# Reshaping a nanobody against a Peptoniphilus DUF1492 protein

Our target is a DUF1492 domain-containing protein from Peptoniphilus.

Target sequence: MTKKEFREIIYLDHLINSKLRLLDNLKSSRLQVKGMQLKSDVVQVSKQGNKQEDLIIRILDLEKEITKDIDKLIREKKKAKTIIDKLDGPYKVIMSMRYLECMKWEEIAYRLDYSIQAVYKIHGQALKRVE

Starting nanobody, numbered sequentially along the chain: QVQLQESGGGLVQAGGSLRLSCTVSGRTGGRYTLGWFRQAAGKGREFVAAMLWLIDRTYHTDSVKGRFTISKDSAKNTMYLQMNSLKPEDTAVYYCAHSRRFNDGETDIYVDNWGQGTQVTVSS

Here is the predicted structure of the unmutated complex.
Amino acid sequence: MTKKEFREIIYLDHLINSKLRLLDNLKSSRLQVKGMQLKSDVVQVSKQGNKQEDLIIRILDLEKEITKDIDKLIREKKKAKTIIDKLDGPYKVIMSMRYLECMKWEEIAYRLDYSIQAVYKIHGQALKRVE
Amino acid sequence: QVQLQESGGGLVQAGGSLRLSCTVSGRTGGRYTLGWFRQAAGKGREFVAAMLWLIDRTYHTDSVKGRFTISKDSAKNTMYLQMNSLKPEDTAVYYCAHSRRFNDGETDIYVDNWGQGTQVTVSS
């Protein structure tokens, strides 16, 4: 795998997290629209029905997108795991934390009790070993 | 910040069934995975099953496929593990686990929070 392919794993992880936050917001908005209907029963029935129907469609579409993105992430992580498992010592540990667990650099450094500069150096060396 | 409450363990004869429950409270964060791990006496904890909460994607280890089923009740914020056709080898402490990260048991095996555990004992 290339450096670009490893970065795609991180991009997909961030994208999925962003879409999950959007999904949560849409589901919360659906509950708020339902509450308005209970308080304003006589205002505009067709307009209220269209809003709920639109939110349901958006939620279903987003769930489909997230499922496809998760399926891709799993495939890419399996490819990465096969390569990372051939590494030893701190190279395997840092590459696993970064690309299999999708951990931030600062958290990796904290958990290993390394400086962030040491983590970057070991990561760079690990990438050379897998390319 | 996340609290996990397990229940449903006990003693059962081989071939029997149990249902474990795990109720989640507190803030769970973005990516939300709940799962079950088990630890037999003298061994490490091993993955059993997990669920991606918002989209109902589930995973099981090979040794429990077809016998154990993970499910949820979103209104009660509770995850279940239905255990059928139990074997003495299934005897262990079962732990509910929470992760803010993807955890399918194959590629992403860390846990952010653990429950206290519930004992399952399967007699022959």
């Amino acid at each position: 795998m290339t450096k670009k392919e490893f970065r795609e794993i991180i991009y997909l992880d961030h994208l999925i997290n962003s879409k999950l936050r959007l999904l949560d917001n849409l589901k919360s908005s659906r509950l708020q629209v339902k509450g308005m209907q209970l308080k304003s029963d006589v205002v505009q029935v067709s307009k209220q029905g269209n809003k709920q129907e639109d939110l349901i469609i958006r939620i279903l579409d987003l769930e489909k997108e997230i499922t496809k993105d998760i399926d891709k992430l799993i495939r890419e992580k399996k490819k990465a795991k096969t390569i990372i498992d051939k590494l030893d010592g701190p190279y395997k540990v840092i590459m696993s934390m970064r690309y299999l667990e999708c951990m931030k650099w600062e958290e990796i450094a904290y958990r290993l009790d390394y400086s962030i500069q040491a983590v970057y150096k070991i990561h760079g060396q690990a990438l050379k070993r897998v390319e | 910040q996340v609290q996990l409450q397990e229940s449903g363990g006990g003693l059962v004869q081989a071939g029997g069934s149990l249902r474990l429950s795990c109720t989640v409270s507190g803030r769970t964060g973005g990516r939300y995975t709940l799962g079950w791990f088990r630890q037999a006496a003298g061994k490490g904890r091993e993955f059993v099953a997990a669920m991606l909460w918002l989209i109902d994607r589930t995973y099981h280890t090979d040794s429990v496929k077809g016998r154990f089923t993970i499910s949820k009740d979103s209104a009660k914020n509770t995850m279940y593990l239905q255990m059928n056709s139990l074997k003495p080898e299934d005897t262990a402490v079962y732990y509910c686990a929470h992760s803010r990260r993807f955890n399918d048991g194959e590629t992403d095996i860390y846990v952010d929070n653990w429950g206290q555990g519930t004992q399952v004992t399967v007699s022959s």

Every structure and every effect on binding here is a model's prediction, presumably a sensible estimate, and none has been measured.

## The binder's CDR3 and CDR2 loops

Round one makes two replacements in the binder's CDR3, F102L/T107I, and predicted binding is essentially unchanged. F102 rests against the target's I70 and I74, whereas the smaller leucine meets target I16. At binder position 107, isoleucine keeps the contact with target K77 but lets go of K78. The binder's R101 also gains a hydrogen bond to the backbone of target E101. Perhaps gains and losses cancel. The starting design remains our incumbent, the design to beat.

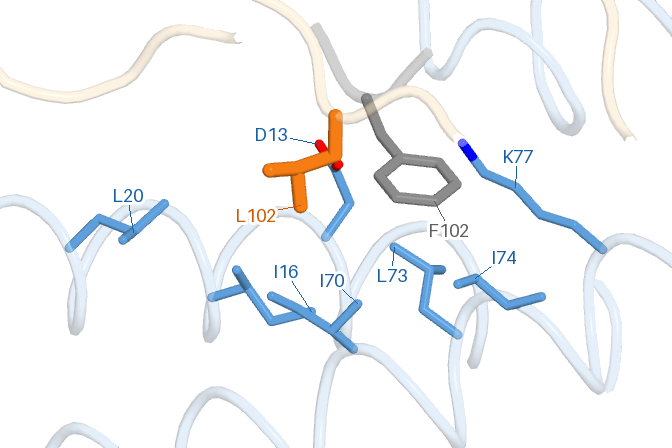
Binder replacement F102L, with the old side chain gray, the new one orange, and target residues including I16, I70 and I74 blue. Only one of the repeated predictions is pictured each time, with dashes for its possible hydrogen bonds; the text counts only contacts that most of the models share.

In round two we try R57Y/G105Y, and the modelled interface improves. R57, in CDR2, forms a salt bridge with target D71. Tyrosine hydrogen-bonds to that same aspartate and also lies against target T67, I70 and I74. Y105, like the glycine before it, has no lasting partner. The binder loses its salt bridges to target D13 and E107, so the broader contact at 57 plausibly compensates, although we cannot separate the two replacements. Both go forward.

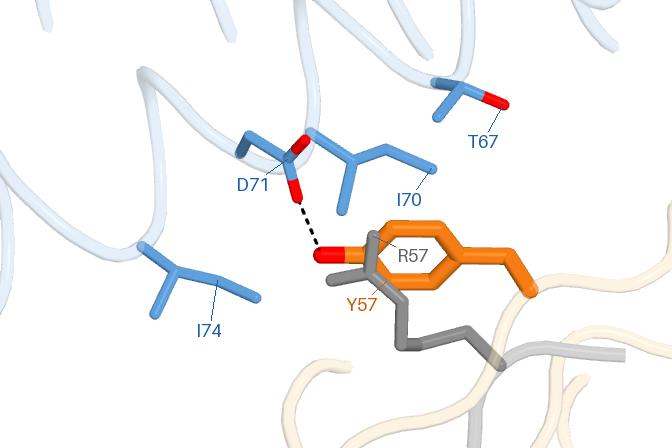
R57Y on the binder, beside target T67, I70, D71 and I74.

Round three, L54F/I55V/Y57M, is far less likely to bind, by the model. Look at what these CDR2 residues do in the incumbent: L54 touches target L20, L23, D24 and K27, I55 sits against target E63 and I66, and Y57 covers the patch around target I70. The variant cannot be placed with confidence, so we have no new contacts to read and cannot single out a culprit. We keep the incumbent.

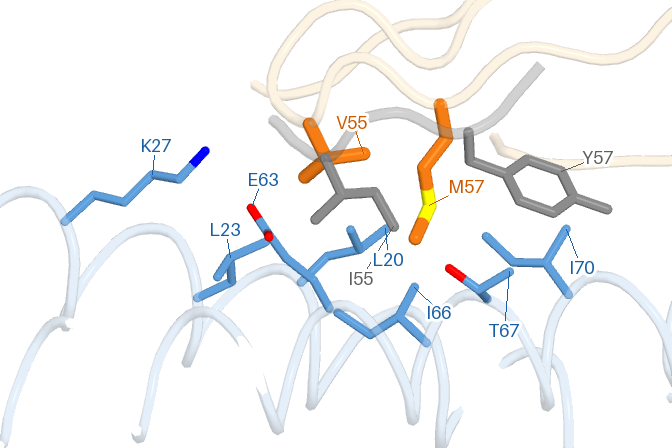
The binder's Y57M and I55V, with target residues including E63, I66, T67 and I70.

## CDR3 and the target's E101

For round four, D104A/T107S comes out ahead in the prediction. Binder D104 lies against the target's hydrophobic I74, an awkward setting for a charge, and alanine makes no persistent contact. At 107, threonine touches target K81, while serine hydrogen-bonds to target E101. Binder Y110 now engages E101 too, including its backbone. Removing the charge and settling the loop on E101 may both help. This becomes the incumbent.

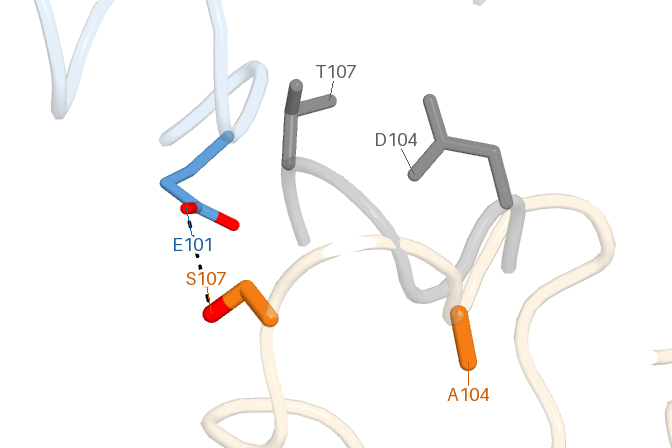
Binder T107S and D104A, with target E101 drawn and the old binder laid onto the new pose.

With R101Y/S107P in round five, predicted binding is sharply reduced. Binder R101 only grazes target D13, E101 and C102, and tyrosine merely grazes target N17. Proline has no hydroxyl to preserve the bond from S107 to target E101, and it constrains the backbone. Farther away, binder R31 loses a salt bridge to target D24, which suggests a wider shift. Neither replacement is kept.

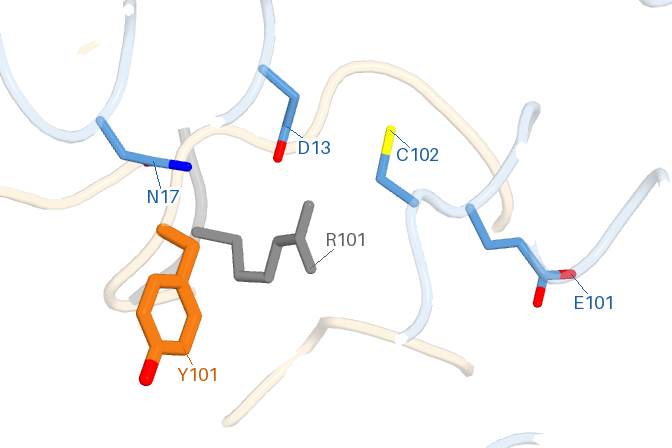
R101Y in the binder's CDR3, shown with target D13, N17, E101 and C102.

## Along the target's E63 to I74 stretch

Round six brings G30A/I55N, and the modelled interface deteriorates. In CDR1, position 30 just brushes target D24 with either residue. The visible change is at 55, where asparagine leaves target E63 and I66 and touches L23. A polar amide is probably a poor substitute for isoleucine against I66, though the alanine may contribute. The incumbent stands.

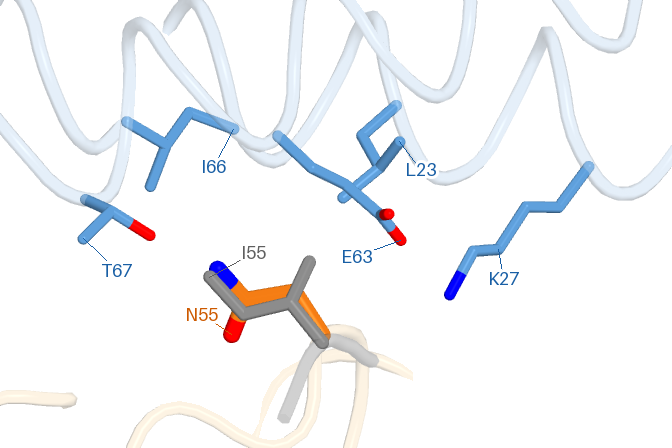
Binder I55N among target L23, K27, E63, I66 and T67.

Y59F/I109D, in round seven, finishes about level in the prediction. Phenylalanine at 59 keeps the contact with target I74 and adds I70. Aspartate at 109 gives up isoleucine's contacts with target E101, M103 and R111. Either a gain offsets a loss, or neither matters much. We carry neither forward.

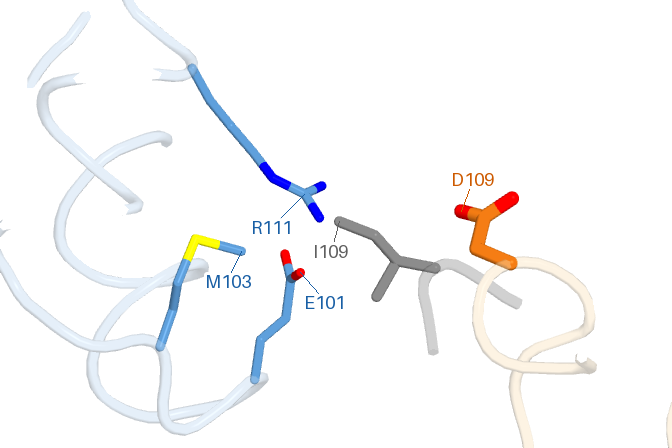
The binder's I109D, with target E101, M103 and R111.

Round eight changes a single residue, Y57S, and the result is far inferior by the score. Serine has a hydroxyl, but it is too short to stand in for tyrosine. It scarcely reaches target T67, and the contacts with I70, D71 and I74 vanish, hydrogen bond included. Binder R31 also loses its salt bridge to target D24. Here we can assign the effect to position 57, and the tyrosine stays.

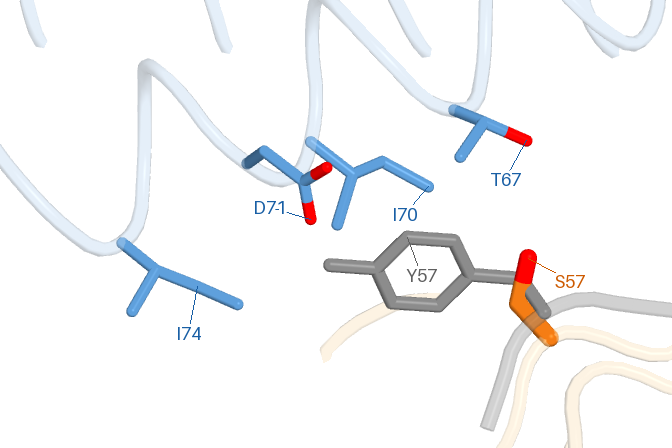
Binder Y57S facing target T67, I70, D71 and I74.

In round nine, I55R alone makes binding much less likely, by the model. You might expect arginine to pair with target E63, which the isoleucine touches along with I66. Yet the model finds no reliable placement for this variant. I infer that the site suits a compact hydrophobic side chain better than a long charged one. We retain I55.

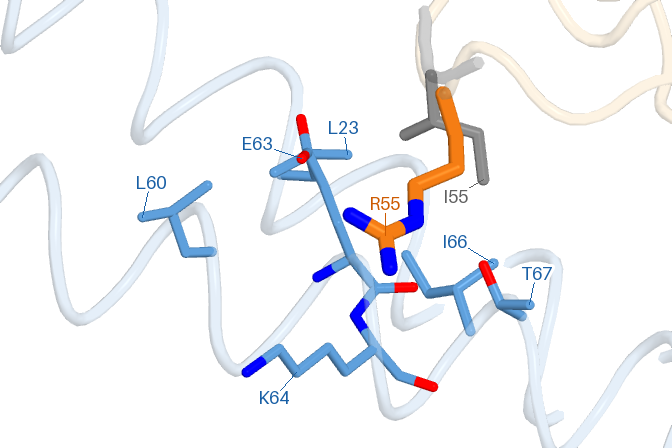
Binder I55R near target L23, E63 and I66, with the variant laid onto the earlier design's pose.

## CDR1 and CDR2 around the target's L20

Round ten tries R31K/L52I, with no appreciable change in predicted binding. Lysine keeps arginine's contacts with target L20 and R21, trading the D24 salt bridge for a hydrogen bond to target N17. L52 rests on target L20, while isoleucine only skims L20 and I70. Binder S107 also loses its bond to target E101. Apparently neither that bond nor the salt bridge is indispensable. The incumbent is unchanged.

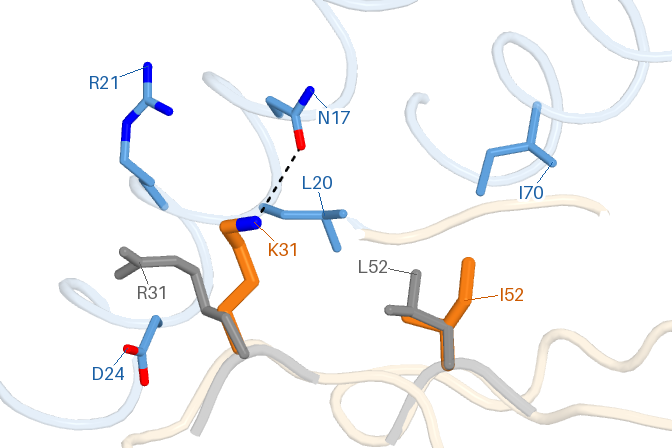
Binder R31K and L52I, with target N17, L20, R21, D24 and I70.

R31N/L54A/Y105N, in round eleven, comes out behind in the prediction. N31 hydrogen-bonds to the backbone of target L20 but loses the salt bridge and the contact with R21. Alanine at 54 gives up leucine's broad contact with target L20, L23 and D24, along with its backbone hydrogen bond to K27. Binder Y105, by now against target K77, becomes an asparagine bonded to the backbone of target L100. The new hydrogen bonds seemingly cannot repay the lost packing, and we discard the set.

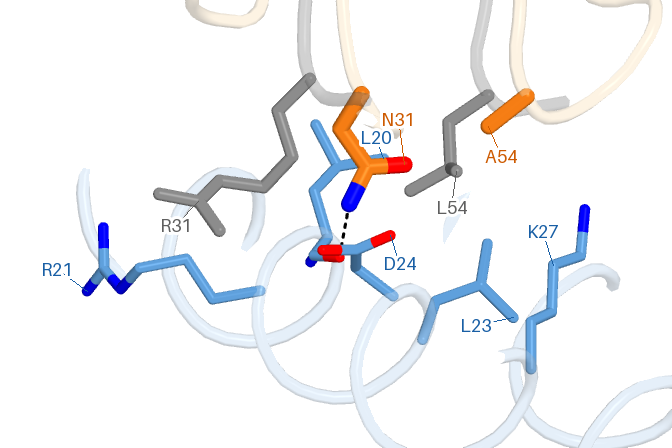
R31N and L54A on the binder, beside target L20, R21, L23, D24 and K27.

In round twelve, I55F/Y57F reduces predicted binding. F55 keeps target E63 and I66 and adds L23. F57 still lies on target T67 and I70, but it loses I74 and, lacking a hydroxyl, the hydrogen bond to D71. That loss is a plausible cause, although the bulkier ring at 55 could also shift the loop. We stay with the incumbent.

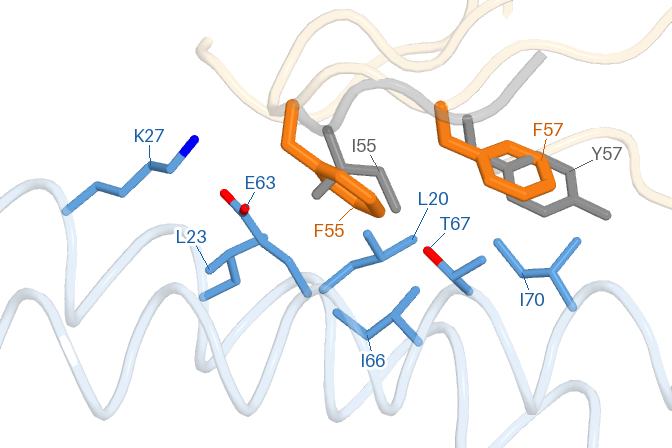
The binder's I55F and Y57F, with target residues including L23, E63, I66, T67 and I70.

Round thirteen is D56G, which is superior by the score. Neither residue holds a steady contact with the target, so the contacts do not explain this. Glycine might ease the CDR2 turn between I55 and Y57, or it might help to remove a negative charge from a loop facing target E63 and D71. Both ideas are conjecture. G56 joins the incumbent.

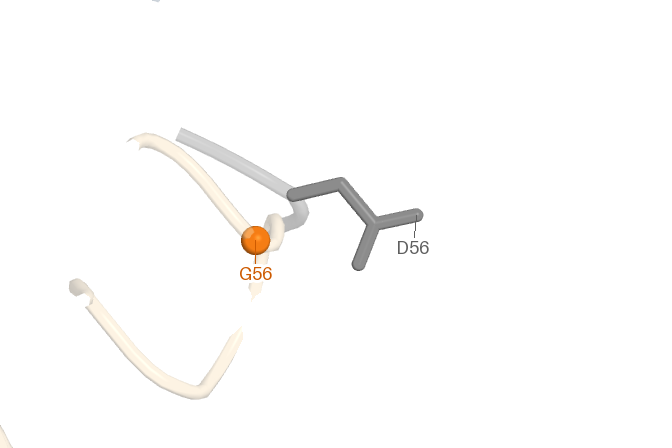
Binder D56G, with no target residue close enough to be drawn.

## The target's D13 to D24 stretch and its neighbours

With F102L/N103R/Y110H in round fourteen, the design is less likely to bind, by the model. Binder F102 now spans target D13, I16, N17, L20, I70 and L73, and leucine keeps only I16 and L20. R103 exchanges asparagine's hydrogen bond to target D13 for one to the backbone of target E101. H110 hardly reaches E101, where tyrosine sits firmly. Recall that F102L was tolerated in round one, with different company, so we cannot simply blame it. All are dropped.

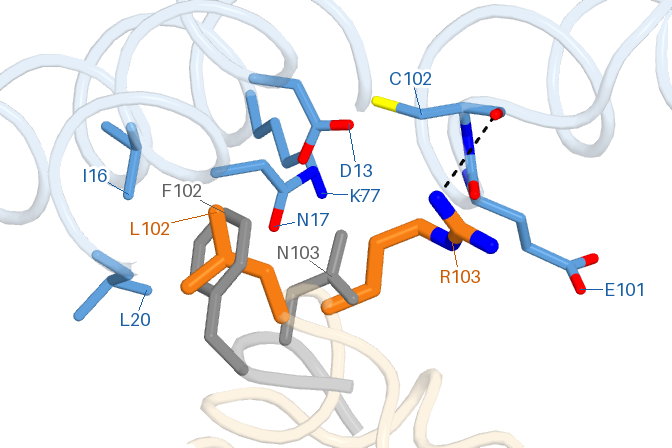
Binder F102L and N103R, with target residues including D13, I16, L20 and E101.

Round fifteen combines G30S/R31L/Y59W, and predicted binding is improved. Serine hydrogen-bonds to target D24, which glycine only brushes. Leucine gives up the salt bridge to D24 but keeps target L20 and R21, without setting a positive charge beside that arginine. Tryptophan stays on target I74 and loses I70. CDR3 adjusts too: binder F102 touches less of the target, while R101 and N103 gain hydrogen bonds to the target's C102 backbone and E101, respectively. CDR1 may be dividing its work better, but the credit belongs to the whole set, which we adopt.

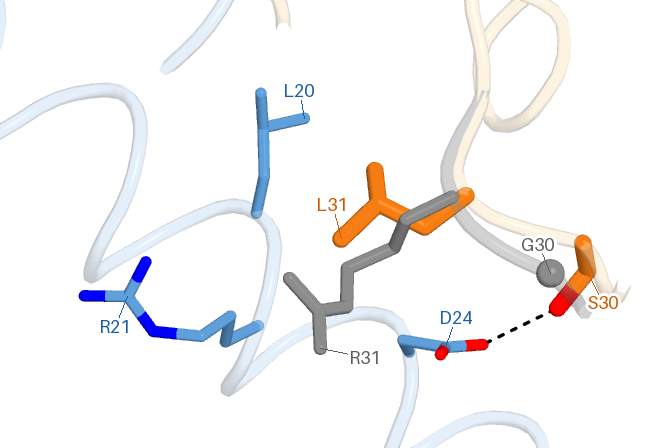
R31L and G30S in the binder's CDR1, with target L20, R21 and D24.

For L31S/Y57Q, in round sixteen, the modelled interface deteriorates badly. Serine at 31 loses target R21 and makes only glancing contact with L20. Glutamine at 57 hydrogen-bonds to target D71 and the backbone of T67, and still touches I70, but no longer covers I74. Both positions surrender hydrophobic surface, and hydrogen bonds evidently do not make up the difference. The incumbent holds.

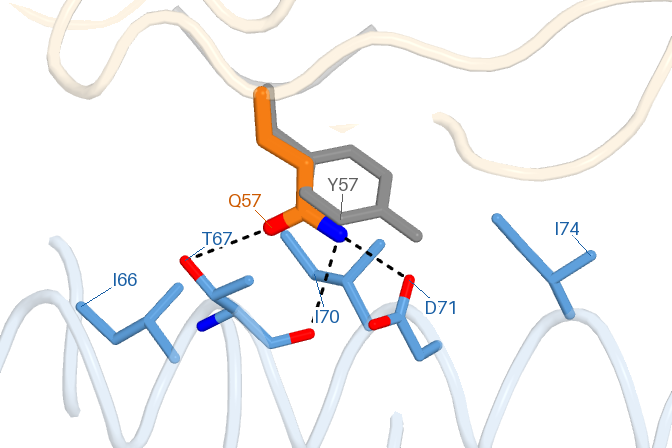
Binder Y57Q alongside target I66, T67, I70, D71 and I74.

Round seventeen, S30T/L52F/R101K, falls behind in the prediction. Threonine preserves the hydrogen bond to target D24. Phenylalanine at 52, despite its size, loses leucine's contact with target L20. Lysine at 101 loses arginine's bond to the backbone of target C102, and binder N103 releases target E101. The losses around 52 and 101 look the likelier causes, and none of these replacements is kept.

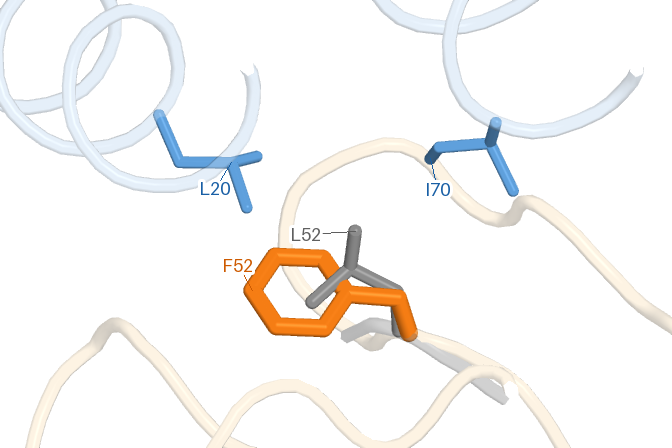
The binder's L52F, with target L20 and I70.

## What this target wants from a binder

The best design is the one from round fifteen, carrying G30S/R31L/D56G/R57Y/Y59W/D104A/G105Y/T107S. It comes out far ahead of the start in the prediction, and the model is confident of its interface.

Final nanobody: QVQLQESGGGLVQAGGSLRLSCTVSGRTGSLYTLGWFRQAAGKGREFVAAMLWLIGYTWHTDSVKGRFTISKDSAKNTMYLQMNSLKPEDTAVYYCAHSRRFNAYESDIYVDNWGQGTQVTVSS

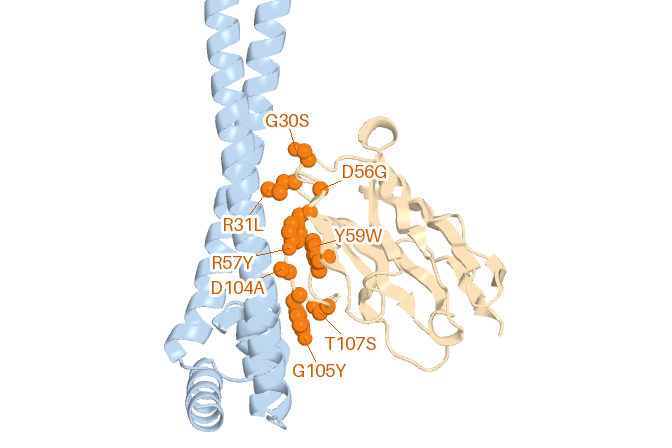
The whole final complex, with the target pale blue, the binder pale orange, and side chains that differ from the start as orange spheres.

The predictions favor hydrophobic cover on the target's helices, with hydrogen bonds alongside. The clearest preferences are in the binder's CDR2. Position 57 wants tyrosine, whose ring lies along target T67, I70 and I74 while it hydrogen-bonds to D71. Position 55 wants a compact hydrophobic residue, isoleucine here, against target I66, and 56 does better as glycine than aspartate.

With less certainty, since these positions change in groups, the model favors leucines at binder 31, 52 and 54 around target L20 and L23, a small hydroxyl at 30 for target D24, and an aromatic at 59 on target I74. In CDR3, binder F102 bridges target I16, L20 and I70, A104 meets target L73, and R101 bonds to the backbone of target C102. The binder's N103 and S107 hydrogen-bond to target E101, with Y105, I109 and Y110 gathered around it.

Above all, the predictions argue against shrinking the binder's Y57 to serine or putting arginine at 55. They also caution against trading hydrophobic contact for small polar side chains, assuming a bigger ring will fit better, and the R101Y/S107P pairing. Finally, do not protect a salt bridge for its own sake: those from binder positions 31 and 57 both disappear in rounds where predicted binding improves.